Substitutions in a minibinder directed at a Bacillales DUF600 family protein

The binder covers a surface of its target, a DUF600 family protein from Bacillales, made up of an exposed β-strand, a loop and helix near the N-terminus, and a second loop with charged side chains. All structures and effects on binding described here are computed, and none has been measured.

Target sequence: MSMERIGTVTPDMVDAVIRLIPEEWDLIMFYAQYEDGAADHFFYYFRKGCAEFVPSMEMAYILDLDHDEWSEQDRKIDLLIEQLADELQADGEKMFSSLTFFLSDDDKLKVYNNYDPLPDRPLSKIEESFAEEHVYPEIRARQKSGVHQSTKSGGLFGKLRSLFR

Starting binder, 82 residues: MKTRKAILFQATLDDEDNIVNFAIVDPDTGNVRLLQVELDPPSDVSSFEAEIDFSTGRATAAVFTSDGGLAARISFDLDELR

The predicted pose of the binder on its target:
């Protein structure tokens, strides 16, 4: 297996996430994990210039998208990760346990991988910790800077706050 | 719709913990730069981190051991992929 081919999976994954978002954004926060042949992921994006954001797990509902079509495209992200794991194993290379990336519209990308075993926790608890570490601080930073918030009562911002308590 | 601007990293580690491979892809051309760093002695890698600033054309990646120590670091100029 060519390392060049292995090296394209992360670009394909980032492209797949971007293609899922049908509106302007200025920050994407993505998490994926791999354990025992199965990948899982979630992401958040911030609407451009707002403290308002959309969690991927609510995205089809919030944006009124075709649920089956969205789920099929979202599943492709997991399939890319599972393909990478198969190819790494065939080449005698280690697979990461989790991957995180942050992509901003000011042309910055950060990626980090974790190779330590995943904690023995359900994905919902991992998402909760991820939100406390990354999403909630970003919301606070945008609120302090005076970035416009949705005026819609009970909108996405309010819904997400309740999820993170 | 924002177009892809990522030059992406894939860091891999062989089963013997000897070699870290960094694959960097130019999404516009599909060109791949493969950079290998030998770990001597072999080291248990806990994490890797990469940061790409497309406005300056600079990228860095670092590999860390479980105790937080730096096992390897690379830096490169995105223009080297063109």
């Amino acid at each position: 297996m060519s390392m060049e081919r292995i090296g394209t999976v992360t670009p394909d994954m980032v492209d797949a996430v971007i293609r899922l978002i049908p509106e302007e954004w200025d920050l994407i926060m993505f998490y994926a994990q791999y354990e025992d042949g199965a990948a899982d992921h979630f992401f958040y994006y911030f609407r451009k210039g707002c403290a308002e954001f959309v969690p991927s797990m609510e995205m089809a509902y919030i944006l009124d998208l075709d649920h089956d079509e969205w789920s099929e495209q979202d599943r492709k992200i997991d399939l890319l990760i599972e393909q990478l794991a198969d190819e790494l194993q065939a080449d005698g290379e280690k697979m990461f346990s989790s991957l995180t990336f942050f992509l901003s519209d000011d042309d910055k990308l950060k990626v980090y991988n974790n190779y330590d075993p995943l904690p023995d926790r359900p994905l919902s608890k991992i998402e909760e910790s991820f939100a406390e570490e990354h999403v909630y601080p970003e919301i606070r930073a945008r609120q302090k800077s005076g970035v416009h918030q949705s005026t819609k009562s009970g909108g996405l911002f309010g819904k997400l706050r309740s999820l993170f308590r | 719709m924002k177009t892809r601007k990522a030059i992406l990293f894939q860091a891999t580690l062989d089963d013997e913990d000897n070699i870290v491979n960094f694959a960097i892809v130019d999404p516009d051309t599909g060109n791949v730069r493969l950079l290998q760093v030998e770990l001597d002695p072999p080291s248990d890698v806990s994490s890797f981190e990469a940061e790409i600033d497309f406005s300056t054309g600079r990228a860095t990646a670092a590999v860390f051991t479980s105790d937080g120590g730096l096992a390897a670091r690379i830096s490169f100029d995105l223009d080297e992929l063109r």

In the starting complex, the binder's fourth strand and the following loop, from Ser46 to Phe54, form backbone hydrogen bonds along the target from Tyr115 to Asp107. The binder's first strand lies against the target's N-terminal region and reaches target Glu93 and Lys94. Each design is made from the best one so far, the incumbent, and compared with it. All substitutions are in the binder.

Changing alanine 50 to threonine, in the fourth strand, raises predicted affinity. Both residues make the same backbone hydrogen bond with target Val111, and binder Ala11 loses a hydrogen bond to target Tyr115, so the contacts do not explain the gain. Threonine's β-branched side chain favors an extended backbone and may steady the strand. This design becomes the incumbent.

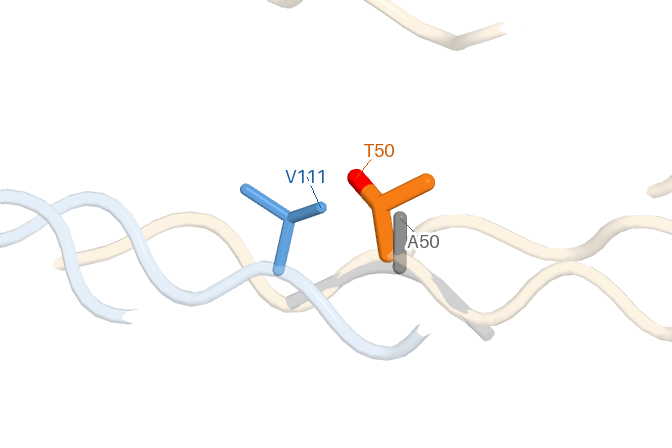
Alanine 50 to threonine beside target Val111, with the old side chain in gray, the new one in orange and the target in blue. Dashes in these pictures mark polar contacts in a single prediction; a bond that most other predictions lack is treated as absent in the text.

Glutamine 10 to threonine, in the first strand, leaves computed binding about the same. Glutamine rests against target Ile6, whereas the shorter threonine sits against target Gly7 and hydrogen bonds to its backbone and to target Thr10. Binder Leu13 also gains contact with target Tyr115. The old and new arrangements appear to be of similar value, and glutamine stays.

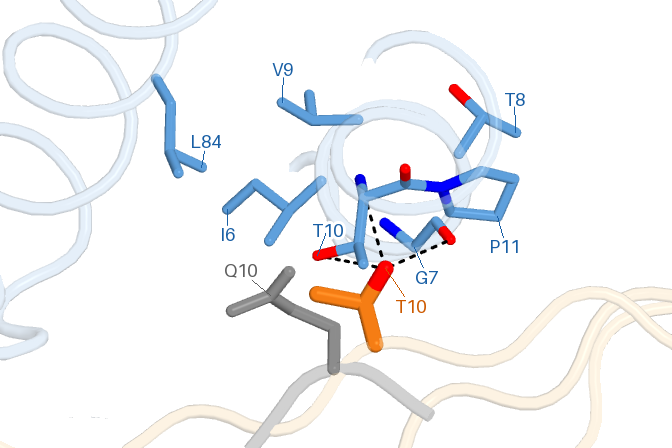
Glutamine 10 to threonine, with target residues Ile6 through Pro11 and Leu84.

With phenylalanine 48 changed to isoleucine, the binder is predicted to bind more tightly. This fourth-strand position keeps its backbone pairing with target Asn113 and its contact with target Tyr115, but no longer packs against Asn113. Elsewhere, binder Ala11 gains a hydrogen bond to target Asn113, and binder Thr12 and Leu13 meet target Met3 and Tyr115, respectively. A smaller hydrophobic side chain that suits a strand may let the first strand settle closer to the target. Ile48 is carried forward.

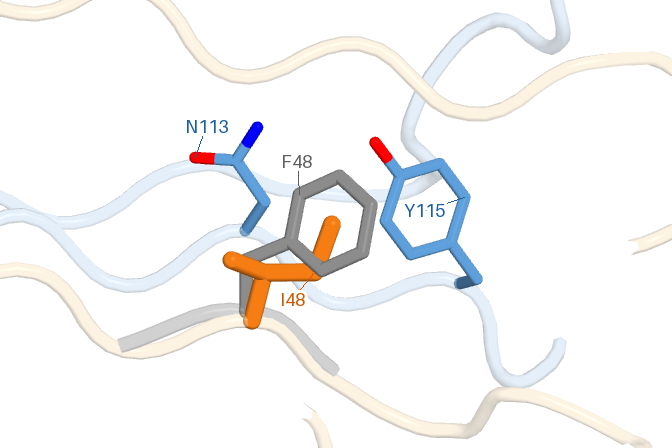
Phenylalanine 48 to isoleucine, with target Asn113 and Tyr115.

The next design combines alanine 11 to tyrosine, isoleucine 48 to phenylalanine and aspartate 53 to tryptophan, and predicted affinity falls sharply. In the incumbent, these strand residues contact target Asn113, Tyr115 and Lys108. The altered binder cannot be placed reliably on the target, so its contacts are unknown. Restoring phenylalanine undoes an earlier gain, and the added aromatic bulk may crowd the interface, but the effects cannot be separated. The incumbent stands.

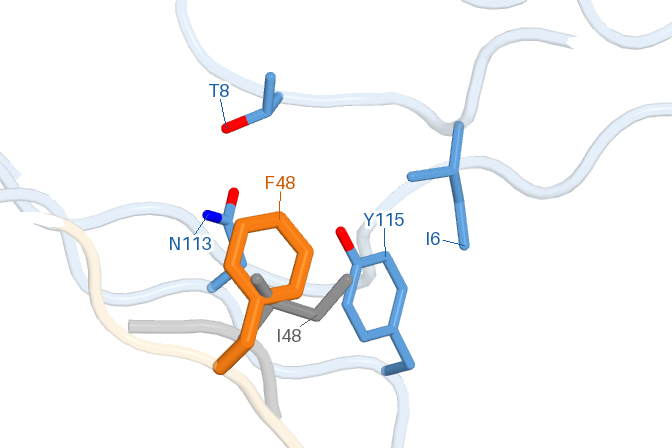
Isoleucine 48 to phenylalanine, with target Ile6, Thr8, Asn113 and Tyr115.

Asparagine 21 to tyrosine together with valine 32 to asparagine has little effect on predicted affinity. In the second strand, tyrosine keeps the contact with target Met3 but gives up asparagine's hydrogen bond to target Glu93, and binder Thr12 loses its bond to the same glutamate. In the third strand, Asn32 only grazes target Glu4, against which valine packed. These contacts seem dispensable, unless opposing effects cancel. Neither substitution is kept.

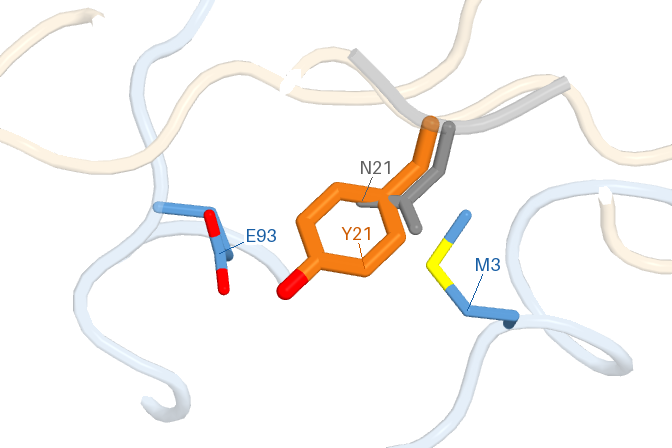
Asparagine 21 to tyrosine, with target Met3 and Glu93.

Computed binding holds steady when aspartate 14 is changed to serine. This loop residue hydrogen bonds to target Glu93 through its backbone both before and after, which probably explains why the side chain makes little difference. Binder Gln10 loses contact with target Gly7 at no evident cost. The incumbent is unchanged.

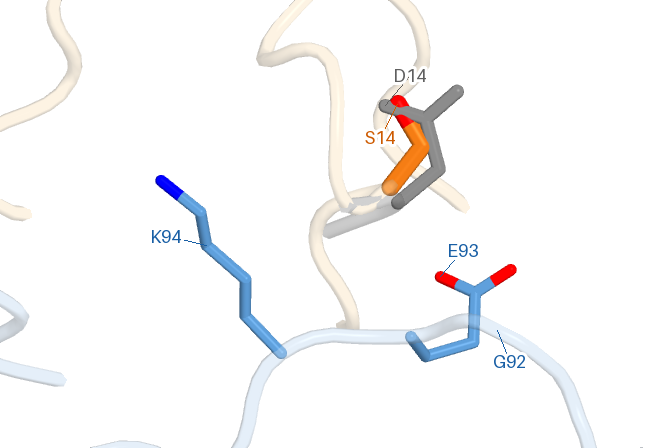
Aspartate 14 to serine, with target Gly92, Glu93 and Lys94.

Phenylalanine 54 to leucine, in the loop after the fourth strand, is predicted neither to improve nor to impair binding. Leucine preserves the backbone hydrogen bond with target Asp107 and the packing against target Asp107 and Leu109, although binder Thr12 loses contact with target Met3. The aromatic ring appears unnecessary here. The substitution is not adopted.

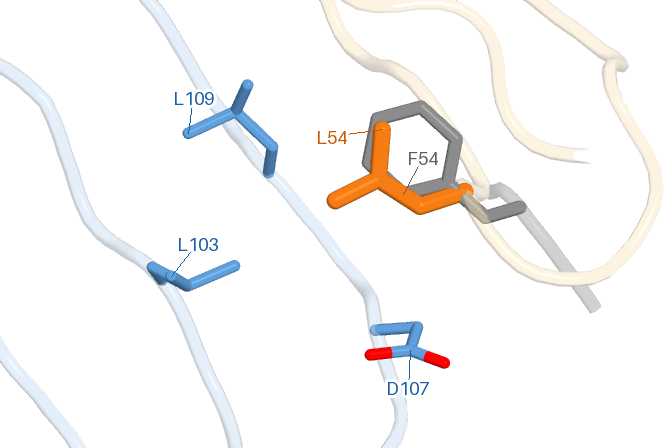
Phenylalanine 54 to leucine, with target Leu103, Asp107 and Leu109.

A design carrying threonine 12 to valine and aspartate 15 to glycine is predicted to bind about as tightly as the incumbent. Valine, lacking a hydroxyl, replaces the first strand's hydrogen bond to target Glu93 with simple packing, and it touches target Met3 but no longer Leu88. In the adjoining loop, glycine keeps the backbone bond with target Gly92 while losing the packing there. Hydrogen bonds from binder Ala11 and Asn21 also disappear. The side-chain bonds to target Glu93 again seem to contribute little, and the design is set aside.

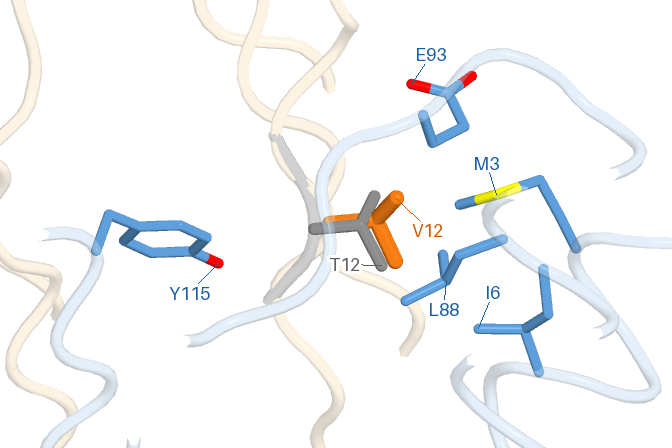
Threonine 12 to valine, with target Met3, Ile6, Leu88, Glu93 and Tyr115.

Changing phenylalanine 54 to asparagine leaves predicted affinity essentially level. Asparagine hydrogen bonds to the backbone of target Asp107, in place of the earlier main-chain pairing and the packing against target Asp107 and Leu109. Since a small polar residue does about as well as phenylalanine or leucine, hydrophobic contact from this position is probably not essential. The incumbent remains.

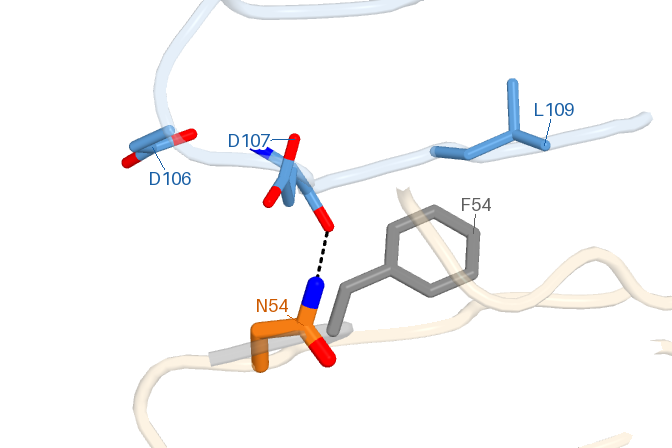
Phenylalanine 54 to asparagine, with target Asp106, Asp107 and Leu109.

Together, leucine 8 to phenylalanine, aspartate 14 to serine and proline 27 to arginine are predicted to boost binding. In the first strand, leucine lay against target Thr10 and Pro11, while the larger phenylalanine spans a hydrophobic patch of target Pro11, Val14 and Leu109. The loop proline had no persistent contact, but arginine lies along target Pro11 and forms a salt bridge with target Asp15. Binder Lys5 gains contact with target Leu103, and binder Phe54 leaves target Leu109. Binder Ser14 keeps its backbone bond and was neutral alone, so the gain probably comes from Phe8, Arg27 or both. All three substitutions enter the incumbent.

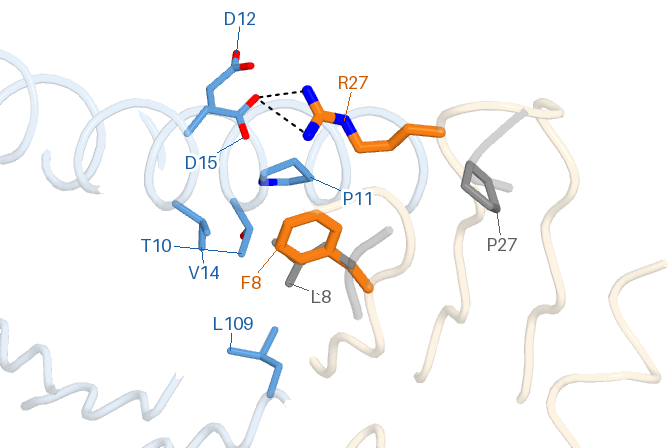
Leucine 8 to phenylalanine and proline 27 to arginine, with target Thr10, Pro11, Asp12, Val14, Asp15 and Leu109.

When glutamate 51 is changed to glutamine, computed binding goes down. This fourth-strand glutamate lies against target Lys108 and Lys110 and forms a salt bridge with Lys108. Glutamine, similar in size but uncharged, retains only the contact with Lys110. New contacts from binder Val25 and Arg27 do not compensate, which suggests that negative charge matters beside these lysines. Glutamate is retained.

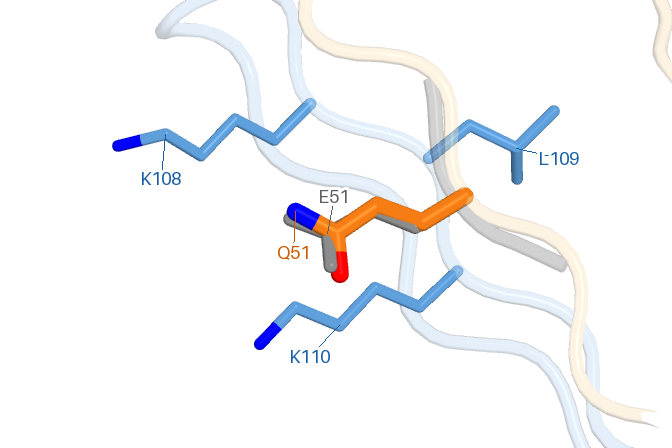
Glutamate 51 to glutamine, with target Lys108, Leu109 and Lys110.

A design with phenylalanine 8 to tyrosine, phenylalanine 22 to leucine and serine 46 to lysine is predicted to bind more weakly. Tyrosine still meets target Pro11 and Leu109 but loses Val14, perhaps because its hydroxyl suits the hydrophobic patch poorly. In the second strand, leucine gives up a glancing contact with target Met3. Lysine keeps the backbone pairing with target Tyr115, but merely rests against target Asp116, to which serine hydrogen bonded. Any of these losses could contribute, and the design is dropped.

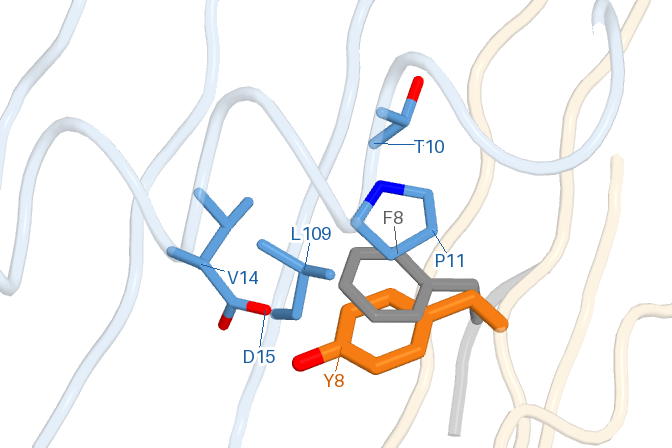
Phenylalanine 8 to tyrosine, with target Thr10, Pro11, Val14, Asp15 and Leu109.

Serine 47 to aspartate with isoleucine 48 to glutamate is predicted to impair binding severely. Aspartate, like serine, only brushes target Asn113, Asn114 and Tyr115. Glutamate keeps the backbone pairing with target Asn113 and adds a hydrogen bond to it, but target Tyr115 loses its packing against both binder residue 48 and binder Leu13. Placing charge at a hydrophobic contact is a plausible cause, although the aspartate may share responsibility. Neither substitution is retained.

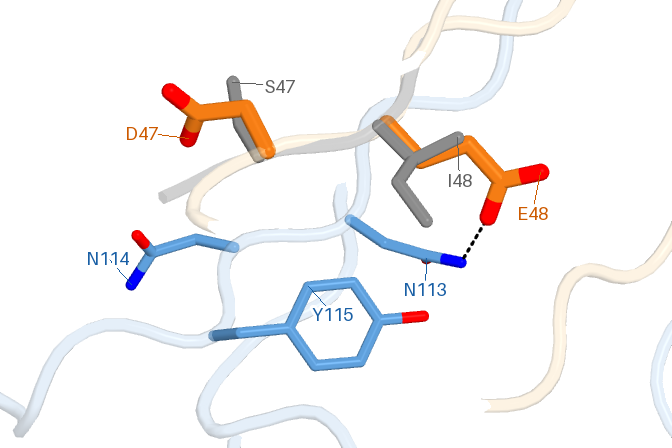
Isoleucine 48 to glutamate and serine 47 to aspartate, with target Asn113, Asn114 and Tyr115.

Arginine 27 to lysine is predicted to diminish binding. Lysine preserves the contact with target Pro11 and the salt bridge with target Asp15, and even adds a bridge to target Asp12, so the local contacts do not account for the result. Arginine's broad, flat guanidinium group may fit this surface better, or the lost contact between binder Lys5 and target Leu103 may matter. Arginine stays.

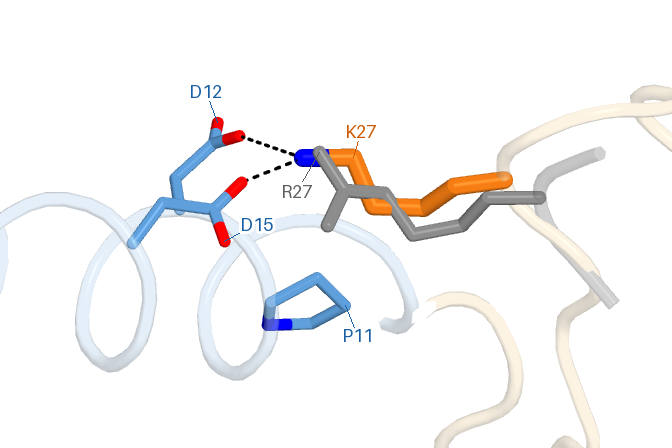
Arginine 27 to lysine, with target Pro11, Asp12 and Asp15.

With serine 47 changed to isoleucine and phenylalanine 54 to leucine, computed binding goes up. Residue 47 remains in only light contact, now with target Tyr112, Asn113 and Asn114, and leucine rests against target Asp107 as phenylalanine did. The contacts offer no clear explanation. Binder Leu54 was neutral in an earlier incumbent, which hints that isoleucine helps by favoring the strand conformation, but Ile47 is not tested alone. Both substitutions are kept.

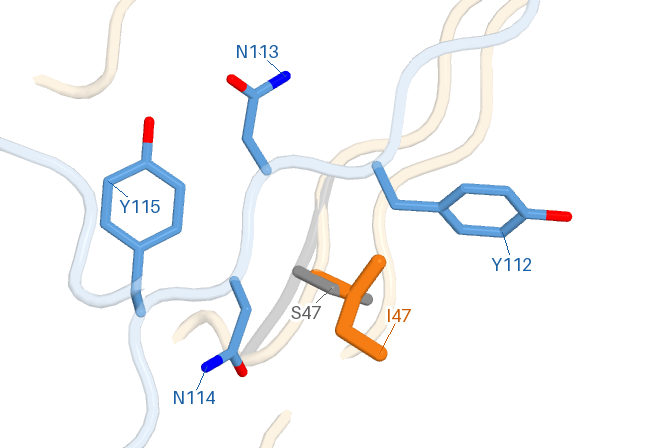
Serine 47 to isoleucine, with target Tyr112, Asn113, Asn114 and Tyr115.

This last design is the best overall and is predicted to bind far more tightly than the starting binder. It differs from the start in carrying Phe8, Ser14, Arg27, Ile47, Ile48, Thr50 and Leu54, and its interface is modelled with confidence.

Final binder: MKTRKAIFFQATLSDEDNIVNFAIVDRDTGNVRLLQVELDPPSDVSIIETEIDLSTGRATAAVFTSDGGLAARISFDLDELR

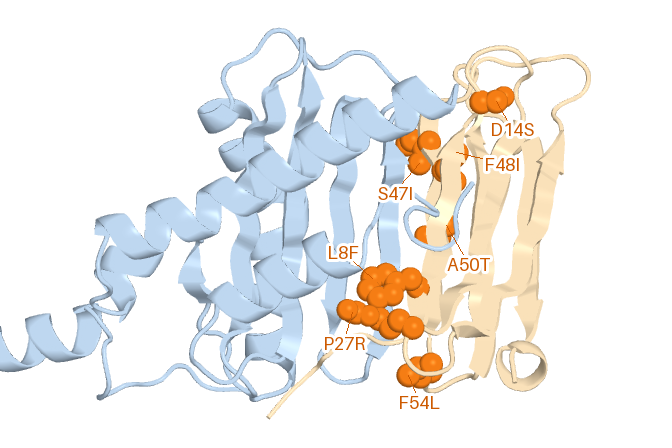
The whole final complex, with the target in pale blue, the binder in pale orange and the side chains that differ from the start as orange spheres.

Against this target, the predictions favor a binder strand that pairs through positions 46, 48, 50 and 52 with the backbone of target Tyr115, Asn113, Val111 and Leu109. β-branched side chains do well along it: threonine at 50, isoleucine at 48 and possibly isoleucine at 47. Binder position 48 is best served by a compact hydrophobic residue that joins binder Leu13 against target Tyr115, and position 51 by a negative charge beside target Lys108 and Lys110. Near the target's N-terminal helix, the favored combination is binder Phe8 on the patch of target Pro11, Val14 and Leu109, with arginine in preference to lysine at position 27, facing target Asp15. Binder positions 10, 14 and 54 tolerate the substitutions tried, and side-chain hydrogen bonds to target Glu93 appear optional. The predictions argue against neutralizing binder Glu51 and, on the evidence of combined substitutions only, against acidic residues at 47 and 48, bulky aromatics at 11, 48 and 53, and tyrosine at 8 together with leucine at 22 and lysine at 46.